# Substitution by substitution: a helical minibinder against a LuxR-family regulator

The target is a transcriptional regulator of the LuxR family from the Terrabacteria group.

Target sequence: MVLMDLRLGPGLSGVETTRRLLTLRPVPRVLVVTNHDTDADILAAIEAGASGYLLKDTPPTELIAAVHAAAAGESALSPMVATRLMSRMRAPADAVLTAREIDVLVEVAAGHSNREIAKRLLLSEMTVKSHLVHIFSKLGVRSRTAAVDRARRDGLIG

Starting binder, the first parent sequence: PPPYEELEALINELYDAVRRGASSREIRRIKRRILRAVAAIEAELEGDEDDRDFWYQLRRRNAVLMAYVGYLARERGDEELRRLMREYYRRVYR

The predicted pose of the binder on its target:
């Protein structure tokens, strides 16, 4: 069980640290406890694999209950954090890559051409191109190299 | 559809059902289908090293919906749904 503050100074972010902790064996439960974070920070931490997310001013009884829930393998969100996730889920436009887009991006990272990717994934070249357009848009990039670099930084691919 | 696409659809279905307060029977049916989809994924992957990246992406894609479902399960004292959440996390955190 690890208590994680997202404000770790100028080095690794708490989100990246959480992702790295999940490669350990046995896999630790990570509970984020922090101040004044954005909805994007909350989303990123949960997506990185945090078992829960609390604010530092959470009452001690609620903190203890969250620690027990996270240790038991349950979600440990405060009511305030849960409400913010709910509001975020109502927002239009999702930047999350689909499973098929991840498949394509893995092949791009391996250095395969669109023709090779199409053959390997049993898709048309037009479909592969369409996936790449969506990948670039979702990652906010304009090139294959930038897409791979961004995806590796974000932990989307190896 | 591939098992991971079916799992994502089922998680959305679970989220919608839990939000609207669906019956225990409906939620239990969705729970069984989720666990079956997880089992199908486990059988397909055979446990090689690339499985870690796949399990990470699977968790990531479903994390927000499942975190919120878990929050509702705890808030409502729904022990059956809490048990599903523990089983799901145990199997996908690899």
């Amino acid at each position: 069980m690890v208590l994680m503050d997202l404000r770790l100074g100028p080095g690794l972010s708490g989100v990246e640290t959480t992702r790295r902790l999940l490669t350990l064996r046995p896999v630790p439960r990570v509970l984020v406890v922090t101040n004044h974070d954005t909805d994007a920070d909350i989303l990123a931490a949960i997506e990185a694999g945090a078992s829960g997310y609390l604010l530092k001013d959470t009452p001690p009884t609620e903190l203890i209950a969250a620690v027990h829930a996270a240790a038991a393998g349950e979600s440990a969100l405060s009511p305030m954090v849960a409400t913010r996730l709910m509001s975020r889920m109502r927002a239009p436009a999702d930047a999350v890559l689909t499973a098929r887009e991840i498949d394509v991006l893995v092949e791009v990272a391996a250095g395969h051409s669109n023709r090779e990717i199409a053959k390997r994934l049993l898709l048309s070249e037009m479909t592969v191109k369409s996936h790449l357009v969506h990948i670039f848009s979702k990652l906010g990039v304009r090139s294959r190299t930038a897409a791979v670099d961004r995806a590796r930084r974000d932990g989307l691919i190896g | 559809p591939p098992p991971y696409e079916e799992l994502e659809a089922l998680i959305n279905e679970l989220y919608d059902a839990v939000r609207r307060g669906a019956s225990s029977r409906e939620i239990r049916r969705i729970k069984r289908r989720i666990l079956r989809a997880v089992a199908a994924i486990e059988a397909e992957l055979e446990g090689d090293e690339d499985d870690r990246d796949f399990w990470y992406q699977l968790r990531r894609r479903n994390a927000v919906l499942m975190a919120y479902v878990g929050y509702l399960a705890r808030e409502r004292g729904d022990e059956e749904l809490r048990r599903l959440m523990r089983e799901y996390y145990r199997r996908v955190y690899r």

Structures and outcomes alike are computed, not measured: the effect of each sequence change is inferred from how a structure prediction model rates the resulting interface.

## 1. Asp53Gln

Grafting Asp53Gln onto the parent sequence is predicted to loosen its grip on the target, so the parent stays as it is. Residue 53 is on the binder's helix 3 and has no steady contact with the target as either Asp or Gln. What changes is the predicted pose, which shifts. Binder Tyr56 no longer packs against the target's Ala48, and binder Arg86 no longer packs against its Ala72. One awkward feature goes too: binder Arg52 is no longer close to the like-charged Arg25 of the target. The substitution removes a negative charge, but the contacts don't show why that should move the binder.

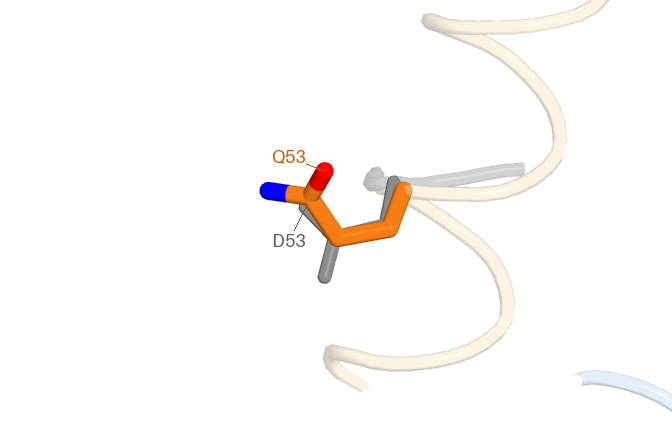
Close-up of Asp53Gln, with the old binder laid onto the new pose, the old side chain in gray and the new one in orange; no target residue, which would be blue, is close enough to be drawn. These views use one predicted model apiece and draw its polar contacts as dashes; the text follows the consensus of the predictions, so the two can differ.

## 2. Arg61Leu + Ala67Leu + Tyr68Val + Arg86Ile

It is binding to the target that is assessed for the Arg61Leu + Ala67Leu + Tyr68Val + Arg86Ile variant; the prediction is that it binds far less strongly than the parent sequence, which is kept. In the parent, Tyr68 on helix 3 packs on the target's Ala82 and Met86, while Arg86 on helix 4 forms a salt bridge with its Glu74. Ala67 contributes a backbone hydrogen bond to Ser75, and Arg61 has no steady contact. The model finds no placement it trusts for the variant, so the new contacts can't be read. Losing the charge pairing at Arg86 and the aromatic ring at Tyr68 may both hurt, but four simultaneous changes can't be separated.

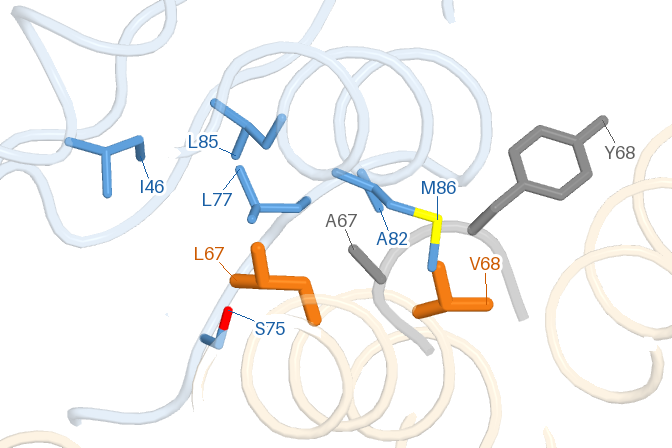
Close-up of Ala67Leu and Tyr68Val, with target residues Ile46, Ser75, Leu77, Ala82, Leu85 and Met86.

## 3. Arg60Tyr + Val64Phe + Ala67Asn + Tyr71Phe

Predicted affinity for the Arg60Tyr + Val64Phe + Ala67Asn + Tyr71Phe variant goes down, and by a large margin; the parent sequence is unchanged. All four positions are on helix 3. In the parent, Arg60 forms a salt bridge with the target's Glu47, Val64 packs among Leu43, Leu85 and Met89, Ala67 makes its backbone hydrogen bond to Ser75, and Tyr71 packs on Leu77, Pro79 and Ala82. Again the model settles on no reliable pose, so there is no new interface to compare. Tyr60 can't replace the positive charge facing Glu47, which is one plausible reason among several.

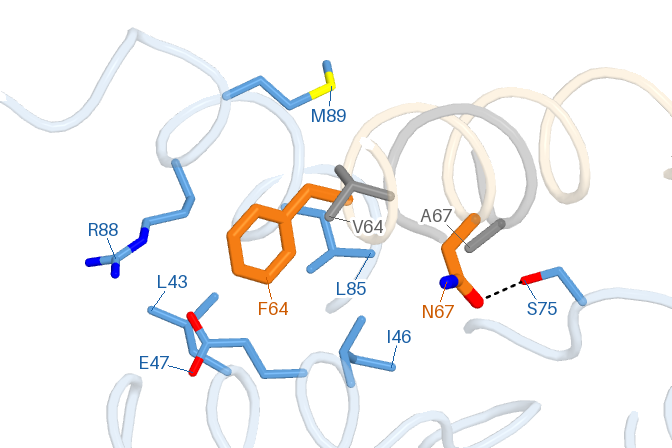
Close-up of Val64Phe and Ala67Asn, with target residues Leu43, Ile46, Glu47, Ser75, Leu85, Arg88 and Met89.

## 4. Leu58Met

Binding of the binder after Leu58Met is predicted to be worse than that of the parent sequence, which carries on without it. Residue 58 is on helix 3 and has no steady target contact before or after. The predicted pose shifts all the same, and binder Tyr56, two residues away, loses its packing on the target's Arg19 and Ala48. Met is more flexible than Leu, so the effect may run through the binder's own packing, though the contacts alone can't establish that.

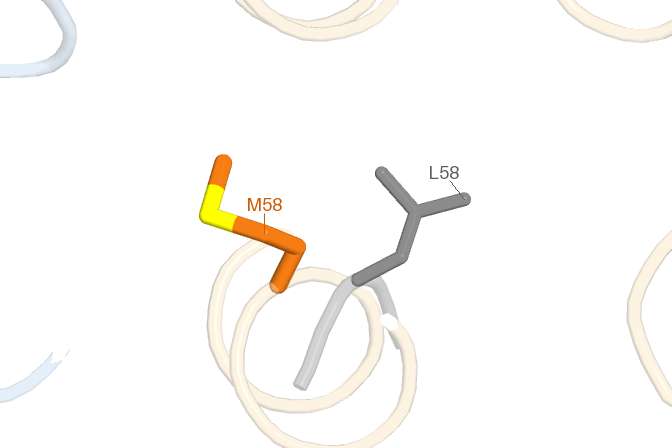
Close-up of Leu58Met, with the old binder laid onto the new pose and no target residue close enough to be drawn.

## 5. Glu6Arg + Gln57Glu + Ala67Met + Tyr89Arg

Grafting Glu6Arg + Gln57Glu + Ala67Met + Tyr89Arg onto the parent sequence is predicted to improve its grip on the target by a large margin. All four substitutions are carried forward into a new parent sequence.

On helix 3, Met67 keeps the backbone hydrogen bond to the target's Ser75 that Ala67 made, and its longer side chain now packs on Ile46, Ser51, Ser75 and Leu77. On helix 4, Tyr89 gives up a hydrogen bond to Ser75. Arg89 instead bonds to the backbone of Ala50 and packs on Ser51 and Gly73, despite lying close to the like-charged Arg29. Residues 6 and 57 show no steady contact in either version. The pose also shifts: binder Arg74 gains a salt bridge with the target's Glu74, while binder Tyr93 loses contacts with Leu22 and Gly49. The extra nonpolar surface of Met67 is a likely contributor, but this variant doesn't isolate it.

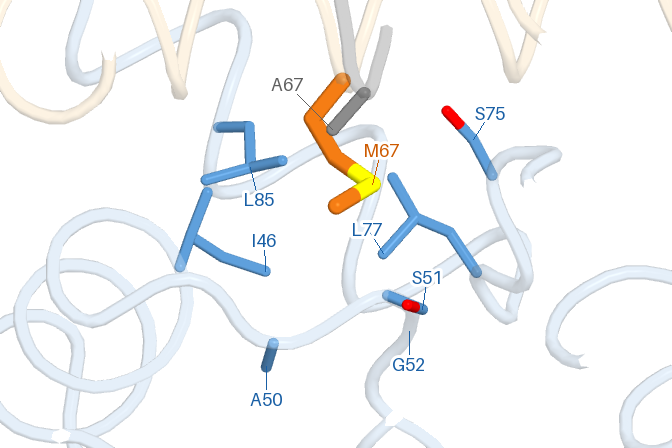
Close-up of Ala67Met, with target residues Ile46, Ala50, Ser51, Gly52, Ser75, Leu77 and Leu85.

## 6. Val64Pro

It is binding to the target that is assessed for the Val64Pro variant; it is predicted to bind more strongly than the parent sequence, and Pro64 is carried forward. Position 64 is in helix 3, where proline would normally be a risky choice because it disrupts regular helical hydrogen bonding. Pro64 packs on the same three target residues as Val64 did: Leu43, Leu85 and Met89. Elsewhere, binder Tyr15 and Tyr68 each lose a contact with Met89. Nothing in these contacts explains the gain; they show only that a compact nonpolar side chain still fits here.

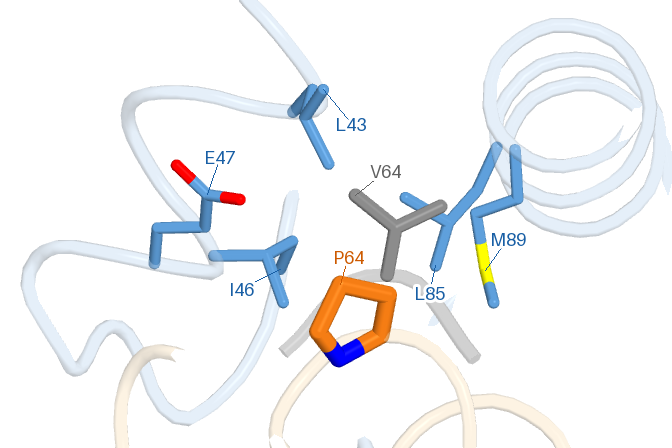
Close-up of Val64Pro, with target residues Leu43, Ile46, Glu47, Leu85 and Met89.

## 7. Tyr4Val + Phe54Leu + Tyr68His + Tyr93Arg

Predicted affinity for the Tyr4Val + Phe54Leu + Tyr68His + Tyr93Arg variant goes down sharply, and the parent sequence stays. On helix 1, Val4 loses the packing Tyr4 had on the target's Met126, although Leu54 on helix 3 now reaches that residue. His68 keeps the contacts with Ala82 and Met86 and adds Met89 and a hydrogen bond to the backbone of Ala82. In the loop near the binder's C-terminus, Arg93 trades Gly49 for Val27 and the backbone of Pro28, but sits close to Arg29. Binder Arg82 also stops packing on Glu74. The added positive charge beside Arg29 may count against the variant, but the four effects aren't separated.

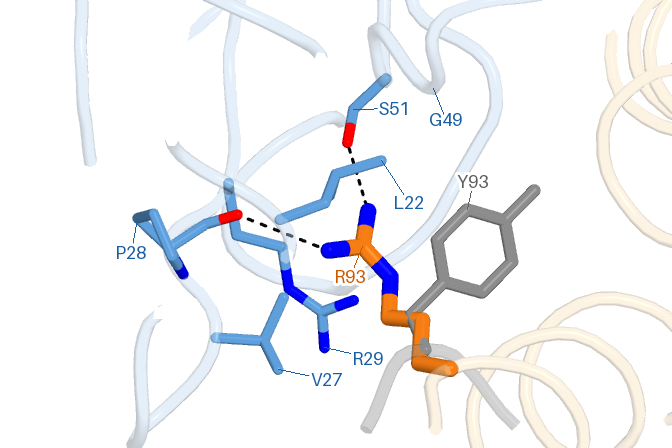
Close-up of Tyr93Arg, with target residues Leu22, Val27, Pro28, Arg29, Gly49 and Ser51.

## 8. Glu57Gln + Pro64Ile + Tyr71Phe + Arg89Phe

Binding of the binder after Glu57Gln + Pro64Ile + Tyr71Phe + Arg89Phe is predicted to be far worse than that of the parent sequence, so none of the four is kept. Arg89 in the parent hydrogen-bonds to the backbone of the target's Gly49 and Ala50 and to Ser51; Phe89 has only marginal contact with Gly73 and Ser75. Gln57 loses the packing on Thr127. Ile64 keeps the old neighbors and adds Glu47, and Phe71 keeps all of its contacts. The pose shifts as well. The clearest loss is at residue 89, where Phe can't form the side-chain hydrogen bonds that Arg does, though the variant doesn't prove that this is decisive.

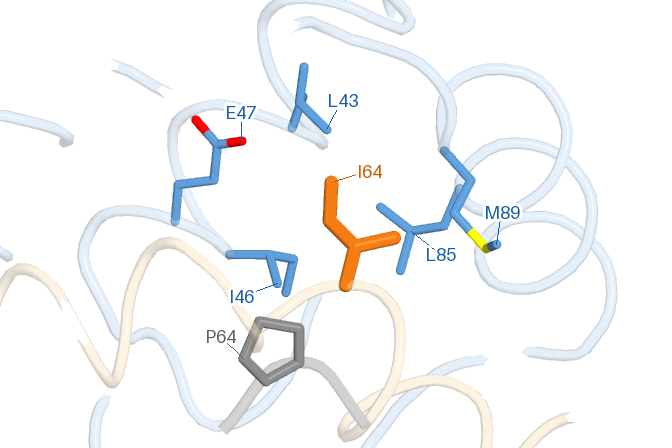
Close-up of Pro64Ile, with target residues Leu43, Ile46, Glu47, Leu85 and Met89.

## 9. Met85Asn

Grafting Met85Asn onto the parent sequence is predicted to loosen its grip on the target, and Met85 is retained. On helix 4, Met85 makes only slight contact with the target's Gly73. Asn85 looks better placed on paper, with hydrogen bonds to both the side chain and backbone of Ser75. But binder Met67 loses its own backbone hydrogen bond to Ser75 and its packing on Ser51, and binder Arg74 loses its salt bridge with Glu74. The new polar contacts probably don't repay those losses.

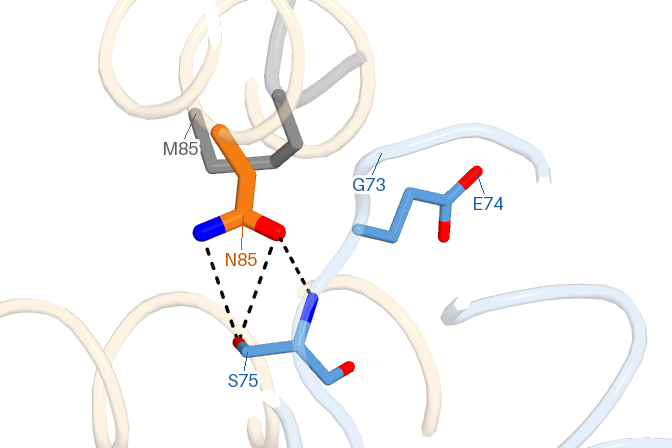
Close-up of Met85Asn, with target residues Gly73, Glu74 and Ser75.

## 10. Asp53Gln

It is binding to the target that is assessed for the Asp53Gln variant, now in the current background; it is predicted to bind about as strongly as the parent sequence, which keeps Asp53. Here Asp53 forms a salt bridge with the target's Arg100, and neutral Gln53 makes no steady contact. That salt bridge therefore seems to add little to the prediction. The same substitution is predicted to weaken the starting binder, so its effect depends on the surrounding sequence.

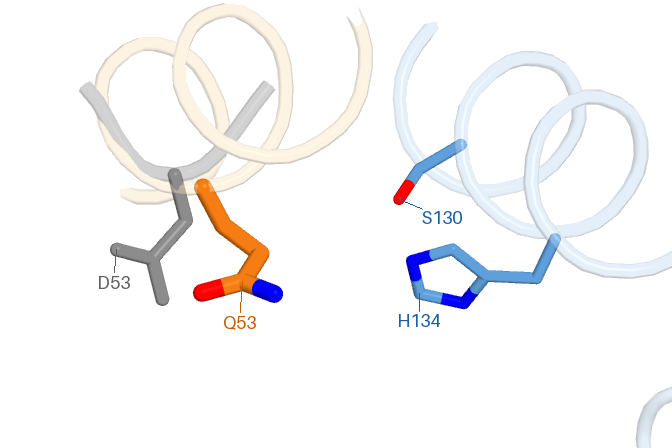
Close-up of Asp53Gln, with the old binder laid onto the new pose and target residues Ser130 and His134.

## 11. Asp53Gln + Phe54Ala + Glu57Gln + Met67Ala

Predicted affinity for the Asp53Gln + Phe54Ala + Glu57Gln + Met67Ala variant goes down, and the parent sequence is kept. All four changes are on helix 3. Ala67 retains the backbone hydrogen bond to the target's Ser75 but loses the side-chain packing on Ile46, Ser51, Ser75 and Leu77. Gln53 gives up the Arg100 salt bridge, Gln57 the contact with Thr127, and Ala54 a marginal touch on Ser124 and Thr127. Lost nonpolar contact at 67 is a reasonable suspect, but the other changes travel with it.

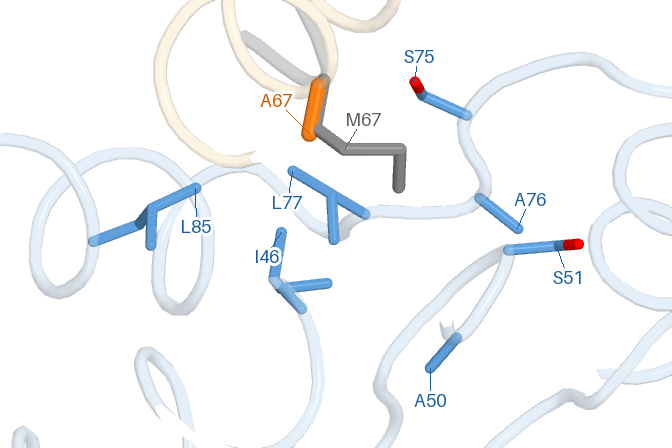
Close-up of Met67Ala, with target residues Ile46, Ala50, Ser51, Ser75, Ala76, Leu77 and Leu85.

## 12. Tyr4Pro + Arg61Ser + Pro64Phe + Tyr68Ile

Binding of the binder after Tyr4Pro + Arg61Ser + Pro64Phe + Tyr68Ile is predicted to be far worse than that of the parent sequence, which is unchanged. Pro4 swaps the target's Met126 for Val133. Ser61 loses the hydrogen bond Arg61 makes to Ser130. Phe64 keeps its neighbors and adds Ile46, while Ile68 drops Ala82 but touches Leu85, Met86 and Met89. Nonpolar contact is thus not scarce, yet the pose shifts, and binder Tyr56 and Arg89 lose packing on Arg19 and Ser51. The larger Phe64 may push the helix out of place, but that can't be isolated here.

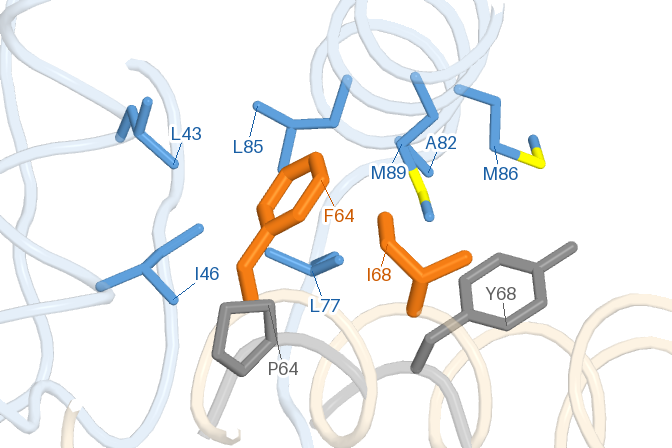
Close-up of Pro64Phe and Tyr68Ile, with target residues Leu43, Ile46, Leu77, Ala82, Leu85, Met86 and Met89.

## 13. Arg61His

Grafting Arg61His onto the parent sequence is predicted to leave its grip on the target about unchanged, and Arg61 stays. On helix 3, Arg61 hydrogen-bonds to the target's Ser130. His61 packs on His134 instead, and binder Glu57 picks up contact with His131. One modest contact seems to replace another.

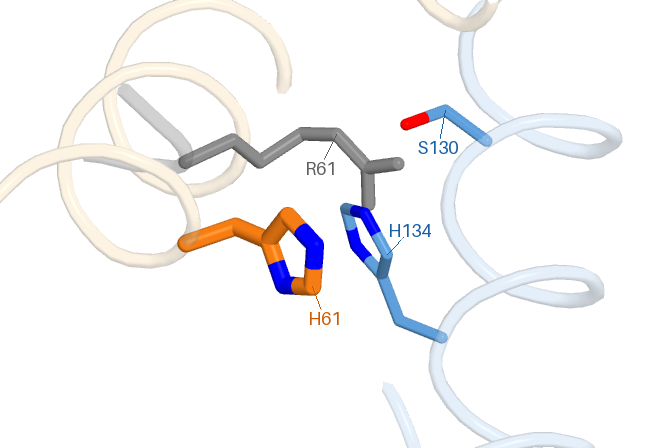
Close-up of Arg61His, with target residues Ser130 and His134.

## 14. Tyr71Phe

It is binding to the target that is assessed for the Tyr71Phe variant; it is predicted to bind about as strongly as the parent sequence, which keeps Tyr71. Both side chains, on helix 3, pack on the target's Leu77, Pro79 and Ala82. The substitution removes only a hydroxyl that has no recorded hydrogen bond to the target, so the aromatic ring probably does most of the work.

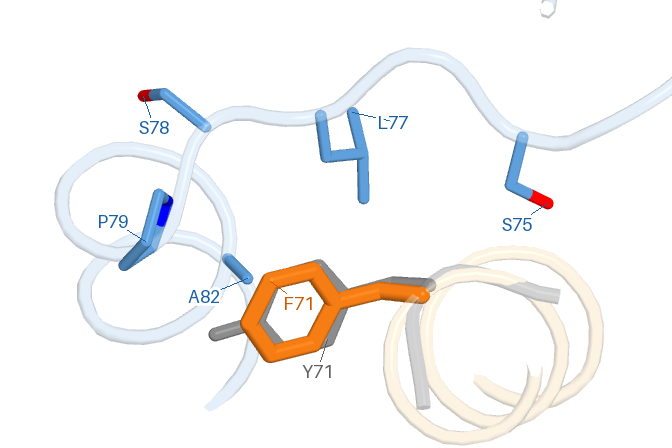
Close-up of Tyr71Phe, with target residues Ser75, Leu77, Ser78, Pro79 and Ala82.

## 15. Glu57Asn + Met67Ile + Arg82Met + Tyr93Ile

Predicted affinity for the Glu57Asn + Met67Ile + Arg82Met + Tyr93Ile variant goes down by a large margin, and none of it is carried forward. On helix 4, Met82 can't form the salt bridge that Arg82 makes with the target's Glu74. Ile67 keeps most of Met67's contacts, including the backbone hydrogen bond to Ser75, but loses Ser51. Asn57 loses Thr127, and Ile93 moves from Gly49 to Val27. The missing charge pair at 82 is a likely part of the drop, though not a proven one.

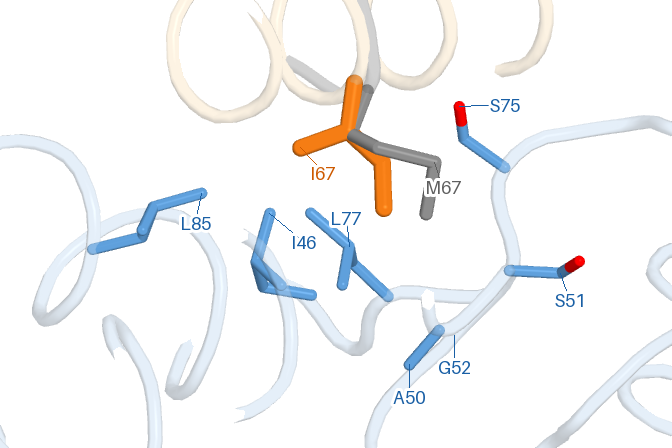
Close-up of Met67Ile, with target residues Ile46, Ala50, Ser51, Gly52, Ser75, Leu77 and Leu85.

## What this target wants from a binder

The best design overall carries Glu6Arg, Gln57Glu, Val64Pro, Ala67Met and Tyr89Arg, and is predicted to bind far more strongly than the starting binder.

Final binder sequence: PPPYERLEALINELYDAVRRGASSREIRRIKRRILRAVAAIEAELEGDEDDRDFWYELRRRNAPLMMYVGYLARERGDEELRRLMREYRRRVYR

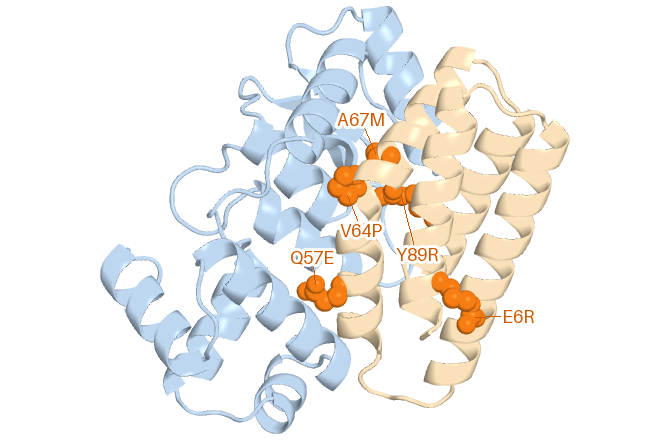
The whole final complex, with the target in pale blue, the binder in pale orange and the side chains that differ from the start shown as orange spheres.

The predictions favor a nonpolar stripe along the binder's helix 3, facing the target's Leu43, Ile46, Leu77, Ala82, Leu85, Met86 and Met89. Position 64 has the cleanest evidence: Pro beats Val on its own, while Phe and Ile appear only in combinations that fall far. At 67, Met is the best-supported choice, but it arrives with other changes, and Ala, Leu, Asn and Ile are likewise tested only in groups. Position 71 needs an aromatic ring, with Tyr and Phe about equal. Tyr68 is best left alone, since every combination that replaces it drops sharply.

Around that stripe, the predictions favor positive side chains facing the target's acidic residues: Arg60 toward Glu47, and Arg74, Arg82 and Arg86 toward Glu74. Combinations that replace 60, 82 or 86 all fall far; 74 is never changed. Arg89 suits the polar stretch from Gly49 to Ser51, even with Arg29 nearby. At the edge, 61 accepts Arg or His, and 53 accepts Asp or Gln in the final background, though not in the starting one.

Three things are worth avoiding. Don't chase a new hydrogen bond at the cost of established neighbors, as Met85Asn does. Don't assume a residue without target contacts is free to change, as Leu58Met shows. And be wary of replacing several interface residues at once: most such combinations here are predicted to lose, and they rarely reveal which change is to blame.